Antibody substitutions against a Lactobacillales DUF4176 protein

The starting design is an antibody Fv that sits against a DUF4176 domain-containing protein from Lactobacillales, with its heavy chain over a largely hydrophobic patch and its light chain facing acidic loops. All structures and binding outcomes here come from computation rather than measurement.

Target sequence: MVESKQLLPLGSIVLLEEGLQKLIIVGRGAIYRDQVTQEEVFADYMGAIYPIGVNPETTIFFQNENIDRVIFRGFSDEEEERFMEVYGKWEQELTISKKRPE

Starting design: VH: QVQLQQSGPGLVKPSQTLSLTCGISGDSASVTGQVWNWLRQSPSRGLEWLGRTYFNGVWKNDYAVSMKSRITINPDTSRNQFSLQLNSVTPEDTAVYYCARQKVESIYGGRSYFDVWGRGTLVTVSS VL: QSVLTQPPSASGTPGQRVTISCSGSSSIRDSTKFNWYQQVPGKPPKLLIYYNNKRPSGVSDRFSGSKSGTSASLAISGLQSEDEADYYCEAYYRSVHSYVFGGGTKLTVL

Modelled complex:
Amino acid sequence: MVESKQLLPLGSIVLLEEGLQKLIIVGRGAIYRDQVTQEEVFADYMGAIYPIGVNPETTIFFQNENIDRVIFRGFSDEEEERFMEVYGKWEQELTISKKRPE
Amino acid sequence: QVQLQQSGPGLVKPSQTLSLTCGISGDSASVTGQVWNWLRQSPSRGLEWLGRTYFNGVWKNDYAVSMKSRITINPDTSRNQFSLQLNSVTPEDTAVYYCARQKVESIYGGRSYFDVWGRGTLVTVSS
Amino acid sequence: QSVLTQPPSASGTPGQRVTISCSGSSSIRDSTKFNWYQQVPGKPPKLLIYYNNKRPSGVSDRFSGSKSGTSASLAISGLQSEDEADYYCEAYYRSVHSYVFGGGTKLTVL
């Protein structure tokens, strides 16, 4: 079996390290402008507040290594497996720095 | 400024339940508004985090894995306090018990620390 | 079995600079943040440094913290007799979902 980067599926619910607020994963591979450094950065995940959902004012970006607990793992099938192969190639070709966890 | 007042018996027999209470006062502080913890300190085990309670739409408890089967932490909003119950105690539970506020600067993660502590209560578990 | 290792003791003379180390085990992550607490005998711990290097209001700038990889360090400059106390580092340890304290360092001011 070839090892590849393992991201959680969309709809997964997590807690981040020392976090009190459950987040639901609604996006993966986000490129956004860091408000502090003003640089374009890459994040593994885009999350929303569980159970409220997507709110333009409360989008949370985080990395795989920020995750402390997986409360619920989202749906995954052959489409997800194929997506992760494509995602792995895309990520390897990125020239944008991954945001380091604070 | 927030102050914590601990109360409870200092001697508990083995196999019984240790029960402590921590009252919250000062600066309009509320048990609902913050994250409230119990810790303990002994010569053999040092400082140990036991668990916490907080409100984020529902009341939530987080307990240390080693304590999970025996510990209960309850808020009491009417008296503005929170309690510790530790069941089935043994002499190894002898320690100074502290209540503490945990400051959480981001509810999404990171930047937490114990910024206000009670004076401590020595609890001896002995026949 | 502490995952945060501190020397059991440290000493210095008034005016000296003293450092106290806190070494994380291999299970501690590079992104881990460390807090430091001072405990005067007979009193509860008091927050001294948070988030590796930040000082709460009311803590002297003689106290500073730093982090390198999975290890943290507390420095005390201009050592005073009032600094004689136990010092503890603390961090969140993901593998056990708990806040873990170091074994403590007793600082003696000679």

Numbering is sequential along each chain, and residues without a heavy-chain or light-chain label belong to the target. Heavy-chain Tyr54, Asn56 and Val104 surround target Leu20, while heavy-chain Ile107, Tyr108, Gly110 and Ser112 follow the target's surface from Leu23 to Glu17. Light-chain Tyr92, Arg94 and His97 gather around target Asp68. Each round modifies the parent, meaning the best design so far.

Q: What does heavy-chain Y54F + light-chain Y92I do?

A: It ranks far lower, with no reliable placement on the target. In the parent, heavy-chain Tyr54 rests against Leu20, and light-chain Tyr92 touches Glu17 and Glu18 and hydrogen-bonds to Asp68. Isoleucine cannot make that bond, though either substitution could be responsible.

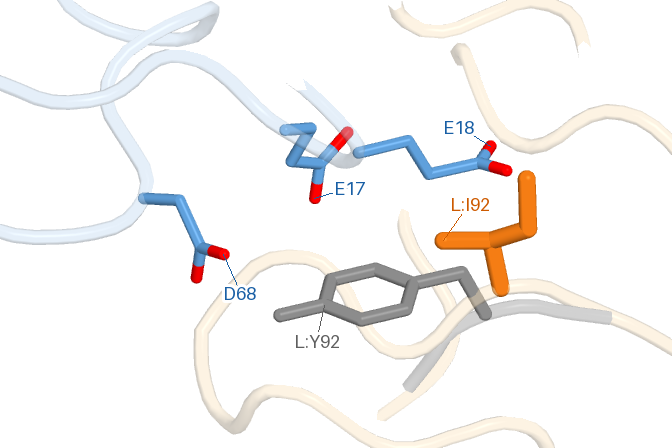
Light-chain Y92I overlaid on the parent's pose near Glu17, Glu18 and Asp68, with the old side chain gray, the new one orange and target residues blue. Each close-up shows one of several predicted models, with close polar atoms joined by dashes; the text counts only contacts that most of the models share.

Q: How does heavy-chain Y54L + heavy-chain S112A fare?

A: It is predicted to impair binding severely, and its position is uncertain. Leucine removes the aromatic ring beside Leu20, while alanine lacks the hydroxyl that heavy-chain Ser112 offers to Glu18.

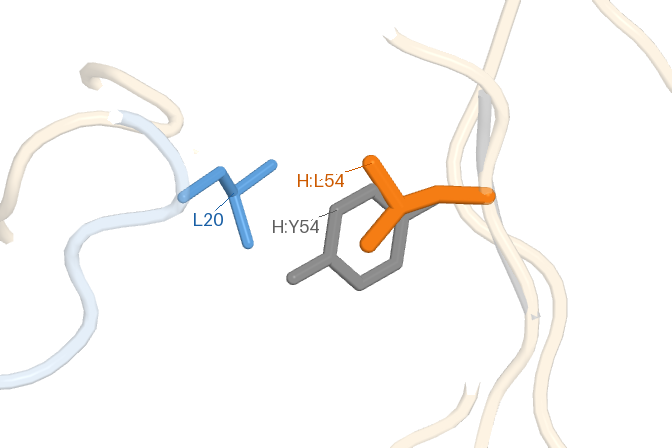
Heavy-chain Y54L overlaid on the parent's pose beside Leu20.

Q: What follows from heavy-chain G109K + light-chain S31R?

A: The variant ranks higher and becomes the parent. Both original residues only graze the target. Now heavy-chain Lys109 contacts Leu16 and hydrogen-bonds to the Phe61 backbone, while light-chain Arg31 forms a salt bridge with Glu17 and bonds to the Glu65 backbone. These gains plausibly outweigh the contacts that heavy-chain Gly110 and light-chain Tyr92 lose with Glu17.

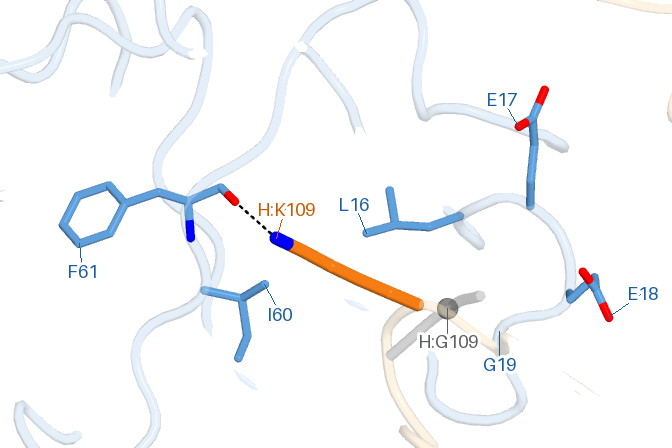
Heavy-chain G109K near Leu16, Glu17 and Phe61.

Q: What about heavy-chain K60N + heavy-chain K109G + heavy-chain R111G + light-chain R94K?

A: This is expected to be a stronger binder, and all four substitutions carry forward. Light-chain Lys94 preserves arginine's Glu17 salt bridge and its bonds to the Glu65 and Ile67 backbones. Heavy-chain position 60 makes no lasting contact either way, 109 gives up its new contacts, and 111 loses a salt bridge with Glu102. The contacts do not explain the gain, but heavy-chain Lys109 is evidently dispensable here.

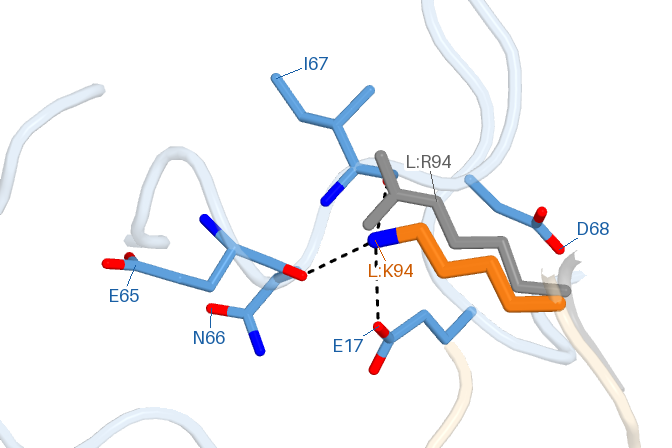
Light-chain R94K near Glu17, Glu65, Ile67 and Asp68.

Q: Where does heavy-chain Y54Q + heavy-chain I107Y + light-chain K94G + light-chain H97N rank?

A: It ranks far lower, without a dependable pose. The substitutions disturb contacts with Leu20, Gln21, Glu17 and Asp68 at once. Glycine removes the light chain's Lys94 charge, but no single cause can be isolated.

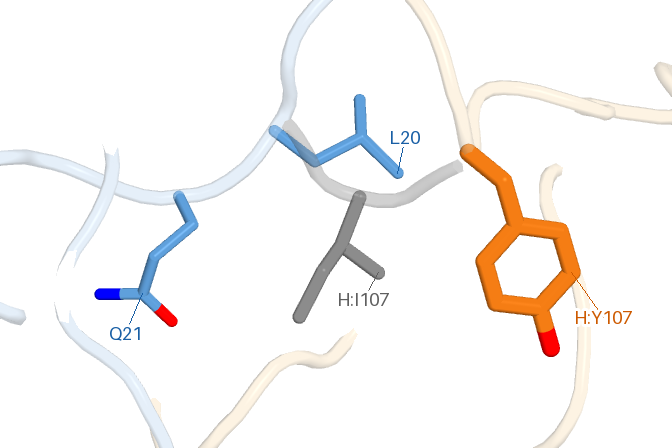
Heavy-chain I107Y overlaid on the parent's pose near Leu20 and Gln21.

Q: What is the effect of heavy-chain I107V + light-chain Y92R?

A: Binding is predicted to be greatly impaired, and the complex is poorly defined. Heavy-chain Ile107 lies against Gln21 and makes backbone hydrogen bonds with Leu20 and Gln21. Valine shortens that side chain, and arginine, despite its complementary charge, may not replace the light-chain Tyr92 ring against Glu18 and Asp68.

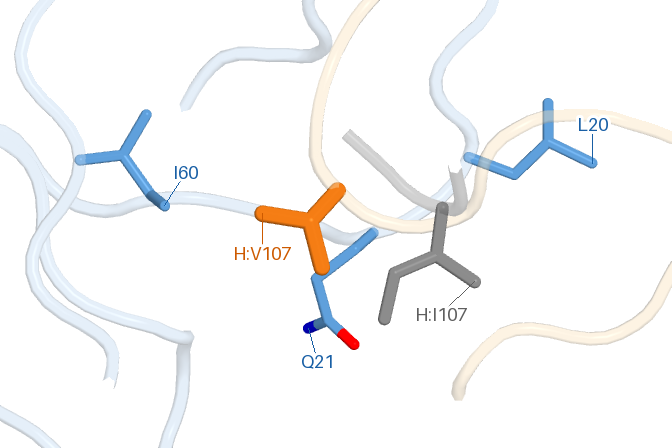
Heavy-chain I107V near Leu20, Gln21 and Ile60.

Q: How does heavy-chain N56D + heavy-chain Y108N + heavy-chain G111I + light-chain Y92V compare?

A: It is expected to be a much weaker binder, with no trustworthy pose. Heavy-chain Tyr108 covers Gln21, Leu23, Ile49 and Ile60, a patch that small, polar asparagine probably cannot fill. The side chains that hydrogen-bond to the Leu20 backbone and to Asp68 also change, so the cause stays open.

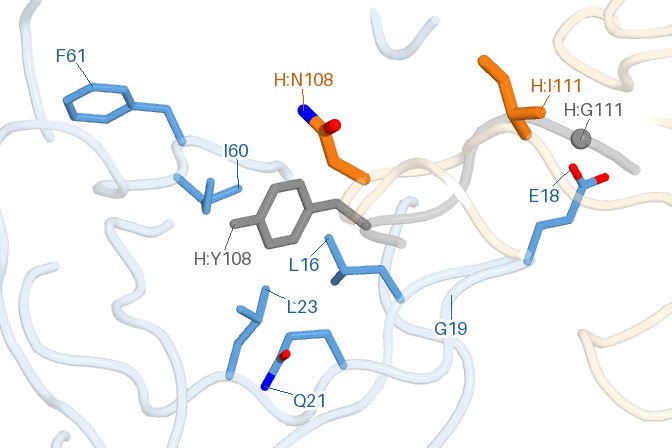
Heavy-chain Y108N + heavy-chain G111I near Glu18, Gln21, Leu23 and Ile60.

Q: What happens with heavy-chain G111L + heavy-chain S112V?

A: The design ranks far lower. Heavy-chain Leu111 only brushes the target, and heavy-chain Val112 trades serine's hydrogen bonds to Glu18 for contact with Leu20. Light-chain Tyr92 and His97 also lose packing against Asp68, suggesting that the disturbance spreads across the interface.

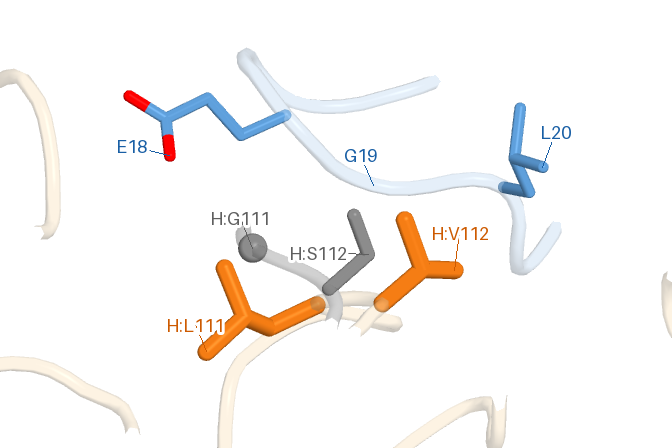
Heavy-chain G111L + heavy-chain S112V near Glu18, Gly19 and Leu20, with the parent overlaid on the new pose.

Q: And heavy-chain Y108N + heavy-chain G111N?

A: The pair is predicted to impair binding sharply, leaving the pose unresolved. Again the ring over Leu23, Ile49 and Ile60 is gone, and a flexible glycine next to Glu18 is replaced. Either could matter.

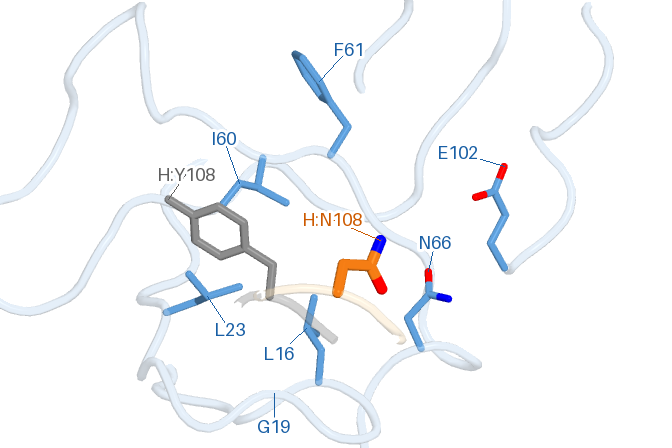
Heavy-chain Y108N near Leu16, Leu23, Ile60 and Phe61.

Q: What does light-chain K94D + light-chain H97Q do?

A: A much weaker binder is expected. Light-chain Asp94 puts negative charge close to Glu17 and Asp68, probably turning attraction into repulsion. Light-chain Gln97 hydrogen-bonds to Arg69 but gives up histidine's bond to Asp68.

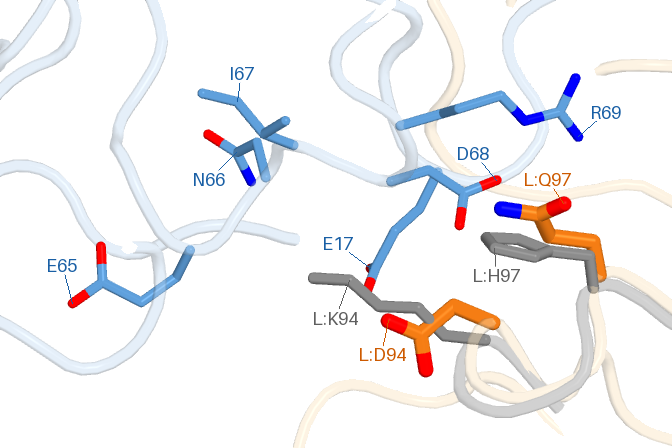
Light-chain K94D + light-chain H97Q near Glu17, Asp68 and Arg69.

Q: How does heavy-chain S112L + light-chain Y99R turn out?

A: It ranks lower. Light-chain Arg99 forms a salt bridge with Glu18, which tyrosine only skimmed, but heavy-chain Leu112 touches that glutamate without serine's hydrogen bonds. Light-chain Lys94 also loses its bond to the Glu65 backbone. The new charge pair apparently does not compensate.

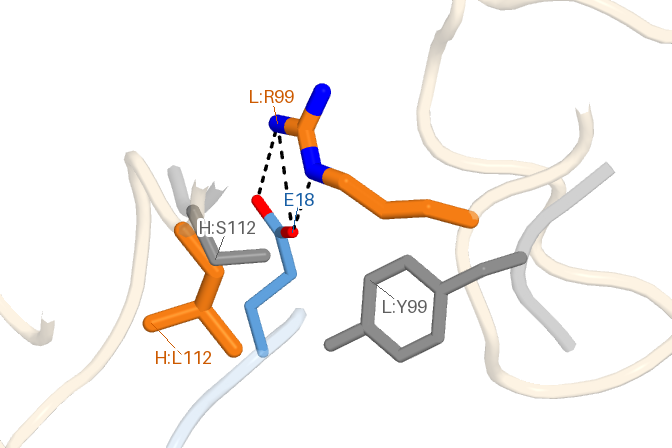
Heavy-chain S112L + light-chain Y99R around Glu18.

Q: What comes of heavy-chain Y108D + heavy-chain G111I?

A: This is predicted to impair binding. Heavy-chain Asp108 leaves the patch that tyrosine covered, consistent with a charge being ill suited to hydrophobic neighbors, and heavy-chain Ile111 finds no stable contact. Heavy-chain Ile107 also loses its backbone bonds to Leu20 and Gln21.

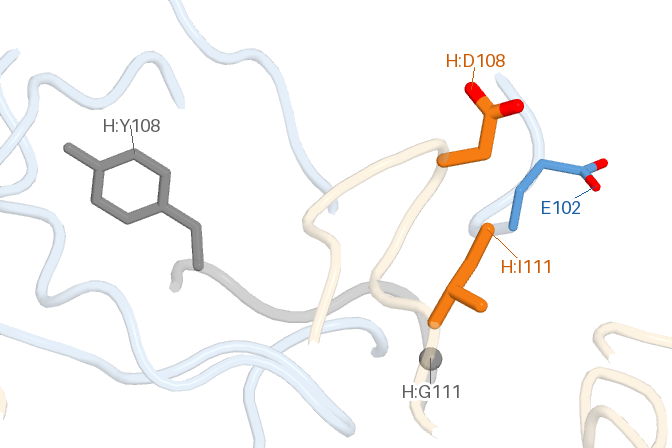
Heavy-chain Y108D + heavy-chain G111I with Glu102, the parent overlaid on the new pose.

Q: Where does light-chain K94N + light-chain Y99N land?

A: It ranks far lower and cannot be placed with confidence. Neutral asparagine cannot keep the salt bridge from light-chain Lys94 to Glu17. That seems the likelier problem, since light-chain Tyr99 scarcely reaches Glu18, but the two are not separated.

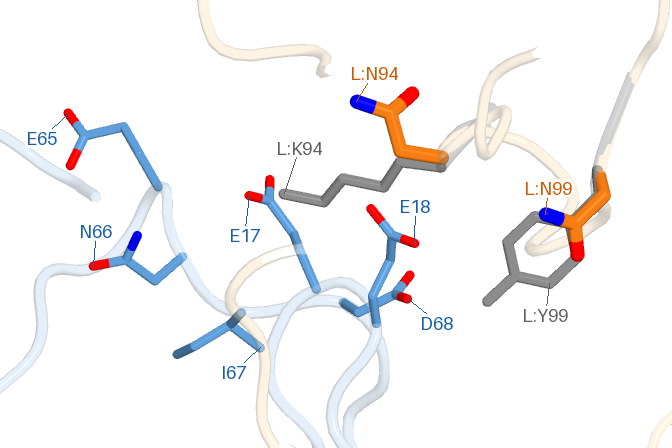
Light-chain K94N + light-chain Y99N overlaid on the parent's pose near Glu17, Glu18 and Asp68.

Q: What about heavy-chain S112K + light-chain R31D?

A: The result is expected to be a far weaker binder. Heavy-chain Lys112 still hydrogen-bonds to Glu18 and also touches Leu20. Light-chain Asp31, however, replaces the Glu17 salt bridge with a likely repulsion, which a few contacts gained elsewhere apparently fail to offset.

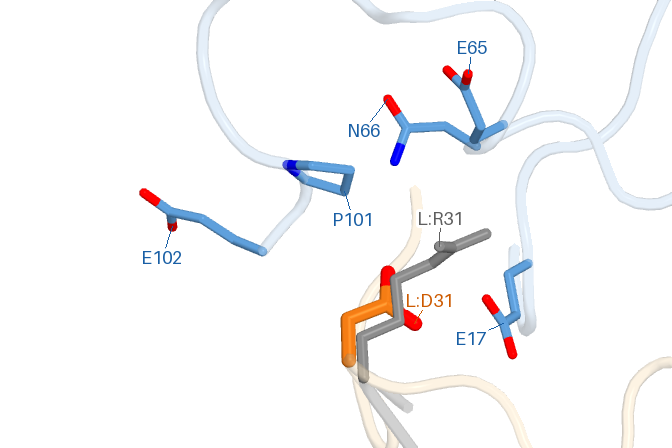
Light-chain R31D near Glu17, Glu65, Pro101 and Glu102.

Q: How does heavy-chain Y54R + heavy-chain I107V fare?

A: It ranks lower. Heavy-chain Arg54 still contacts Leu20, but heavy-chain Val107 lacks isoleucine's backbone bonds, and the antibody shifts. Heavy-chain Arg52 gains contacts while heavy-chain Tyr108 leaves Gln21 and Leu23. Valine has the same backbone as isoleucine, so the lost bonds probably reflect loop positioning.

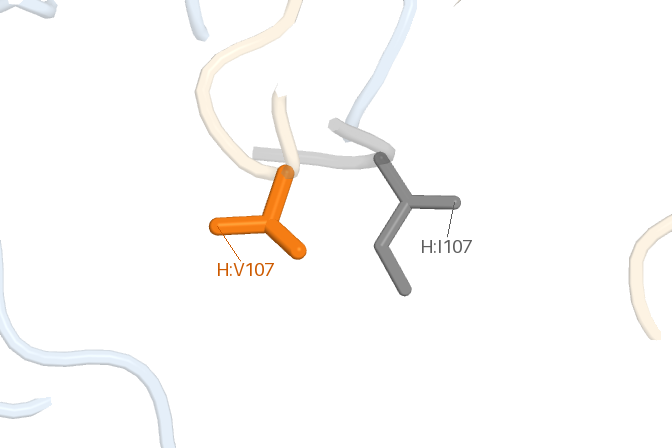
Heavy-chain I107V with the parent overlaid on the new pose and no target residue near enough to draw.

Q: What is the effect of heavy-chain E105K + light-chain Y99W?

A: It is predicted to improve binding and becomes the parent. Light-chain Trp99 lies against Glu18 and hydrogen-bonds to it, where tyrosine made only glancing contact. The larger ring and its NH donor plausibly help. Heavy-chain position 105 has no persistent contact before or after, though its charge reversal may suit this acidic surface.

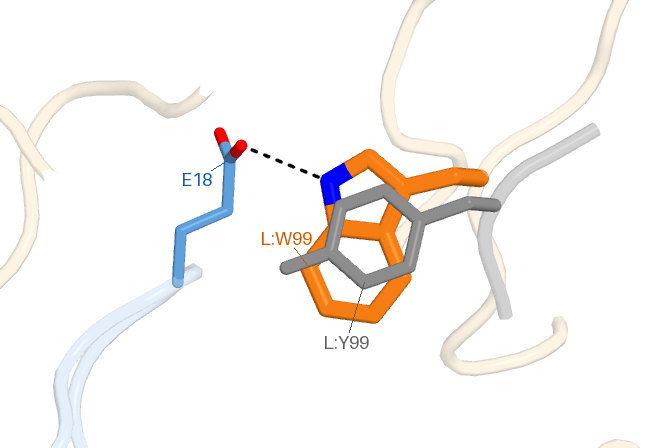
Light-chain Y99W beside Glu18.

Q: What follows from heavy-chain V104R + heavy-chain S112Y?

A: The variant ranks far lower, with no credible pose. Heavy-chain Val104 offers Leu20 a compact hydrophobic partner, and heavy-chain Ser112 bonds to Glu18. The much larger replacements may crowd this loop.

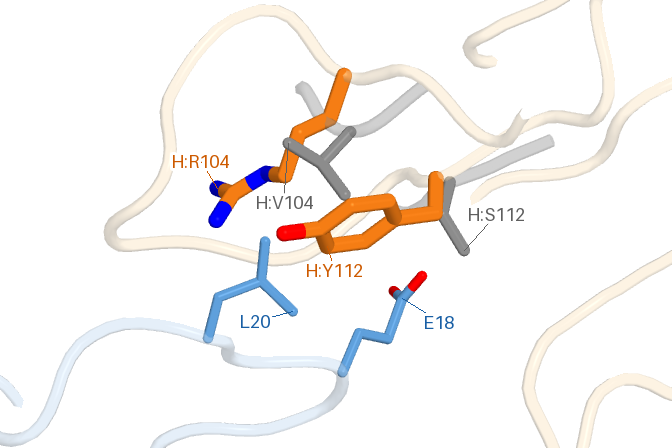
Heavy-chain V104R + heavy-chain S112Y near Glu18 and Leu20.

Q: How does heavy-chain N56F + heavy-chain S112K compare?

A: It is expected to be a weaker binder. Heavy-chain Phe56 exchanges a hydrogen bond to the Leu20 backbone for packing against Leu20 and Gln21. Heavy-chain Lys112 leaves Glu18 for Glu17 and a salt bridge with Asp68. The backbone bonds of heavy-chain Ile107 pass to heavy-chain Tyr108, suggesting that the loop has slipped.

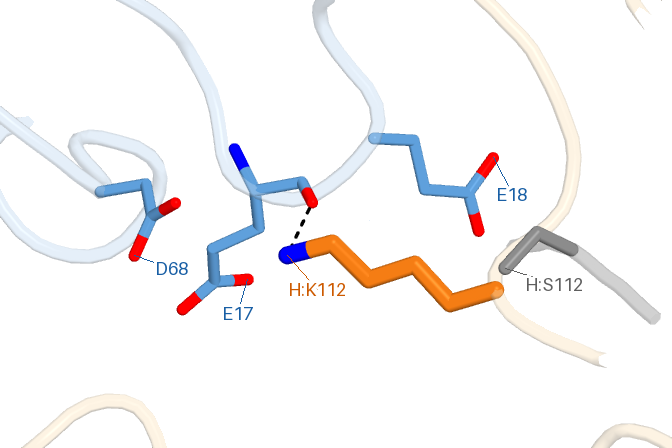
Heavy-chain S112K near Glu17, Glu18 and Asp68.

The best design carries heavy-chain K60N + E105K + R111G and light-chain S31R + R94K + Y99W. It ranks far higher than the start and has a confidently predicted interface.

Final design: VH: QVQLQQSGPGLVKPSQTLSLTCGISGDSASVTGQVWNWLRQSPSRGLEWLGRTYFNGVWNNDYAVSMKSRITINPDTSRNQFSLQLNSVTPEDTAVYYCARQKVKSIYGGGSYFDVWGRGTLVTVSS VL: QSVLTQPPSASGTPGQRVTISCSGSSSIRDRTKFNWYQQVPGKPPKLLIYYNNKRPSGVSDRFSGSKSGTSASLAISGLQSEDEADYYCEAYYKSVHSWVFGGGTKLTVL

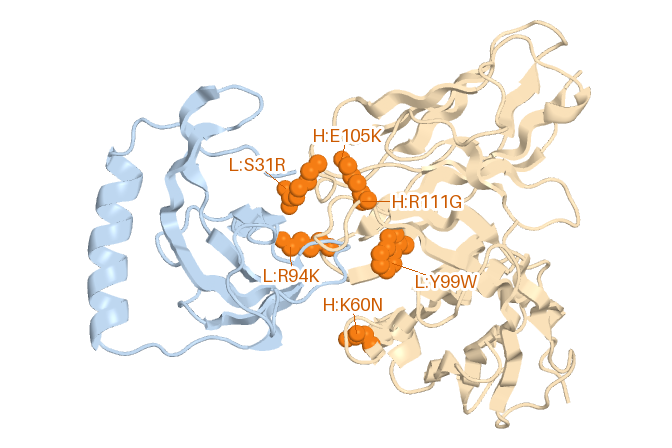
The final complex, with the target pale blue, the antibody pale orange and side chains that differ from the start as orange spheres.

Because substitutions came in groups, the preferences at individual positions are inferences. On the heavy chain, the predictions favor Tyr54 and Val104 against target Leu20, Asn56 and Ile107 bonding to the target's backbone, and aromatic Tyr108 over Leu23, Ile49 and Ile60. They also favor a compact heavy-chain turn, with Gly111 and a small hydrogen-bonding Ser112 at Glu18. On the light chain, they favor positive side chains at 31 and 94 for Glu17, and hydrogen-bonding rings, Tyr92, His97 and Trp99, for Asp68 and Glu18. They disfavor acidic residues facing those carboxylates, small polar replacements for heavy-chain Tyr108, and added bulk at heavy-chain 111 and 112, even when a new salt bridge forms.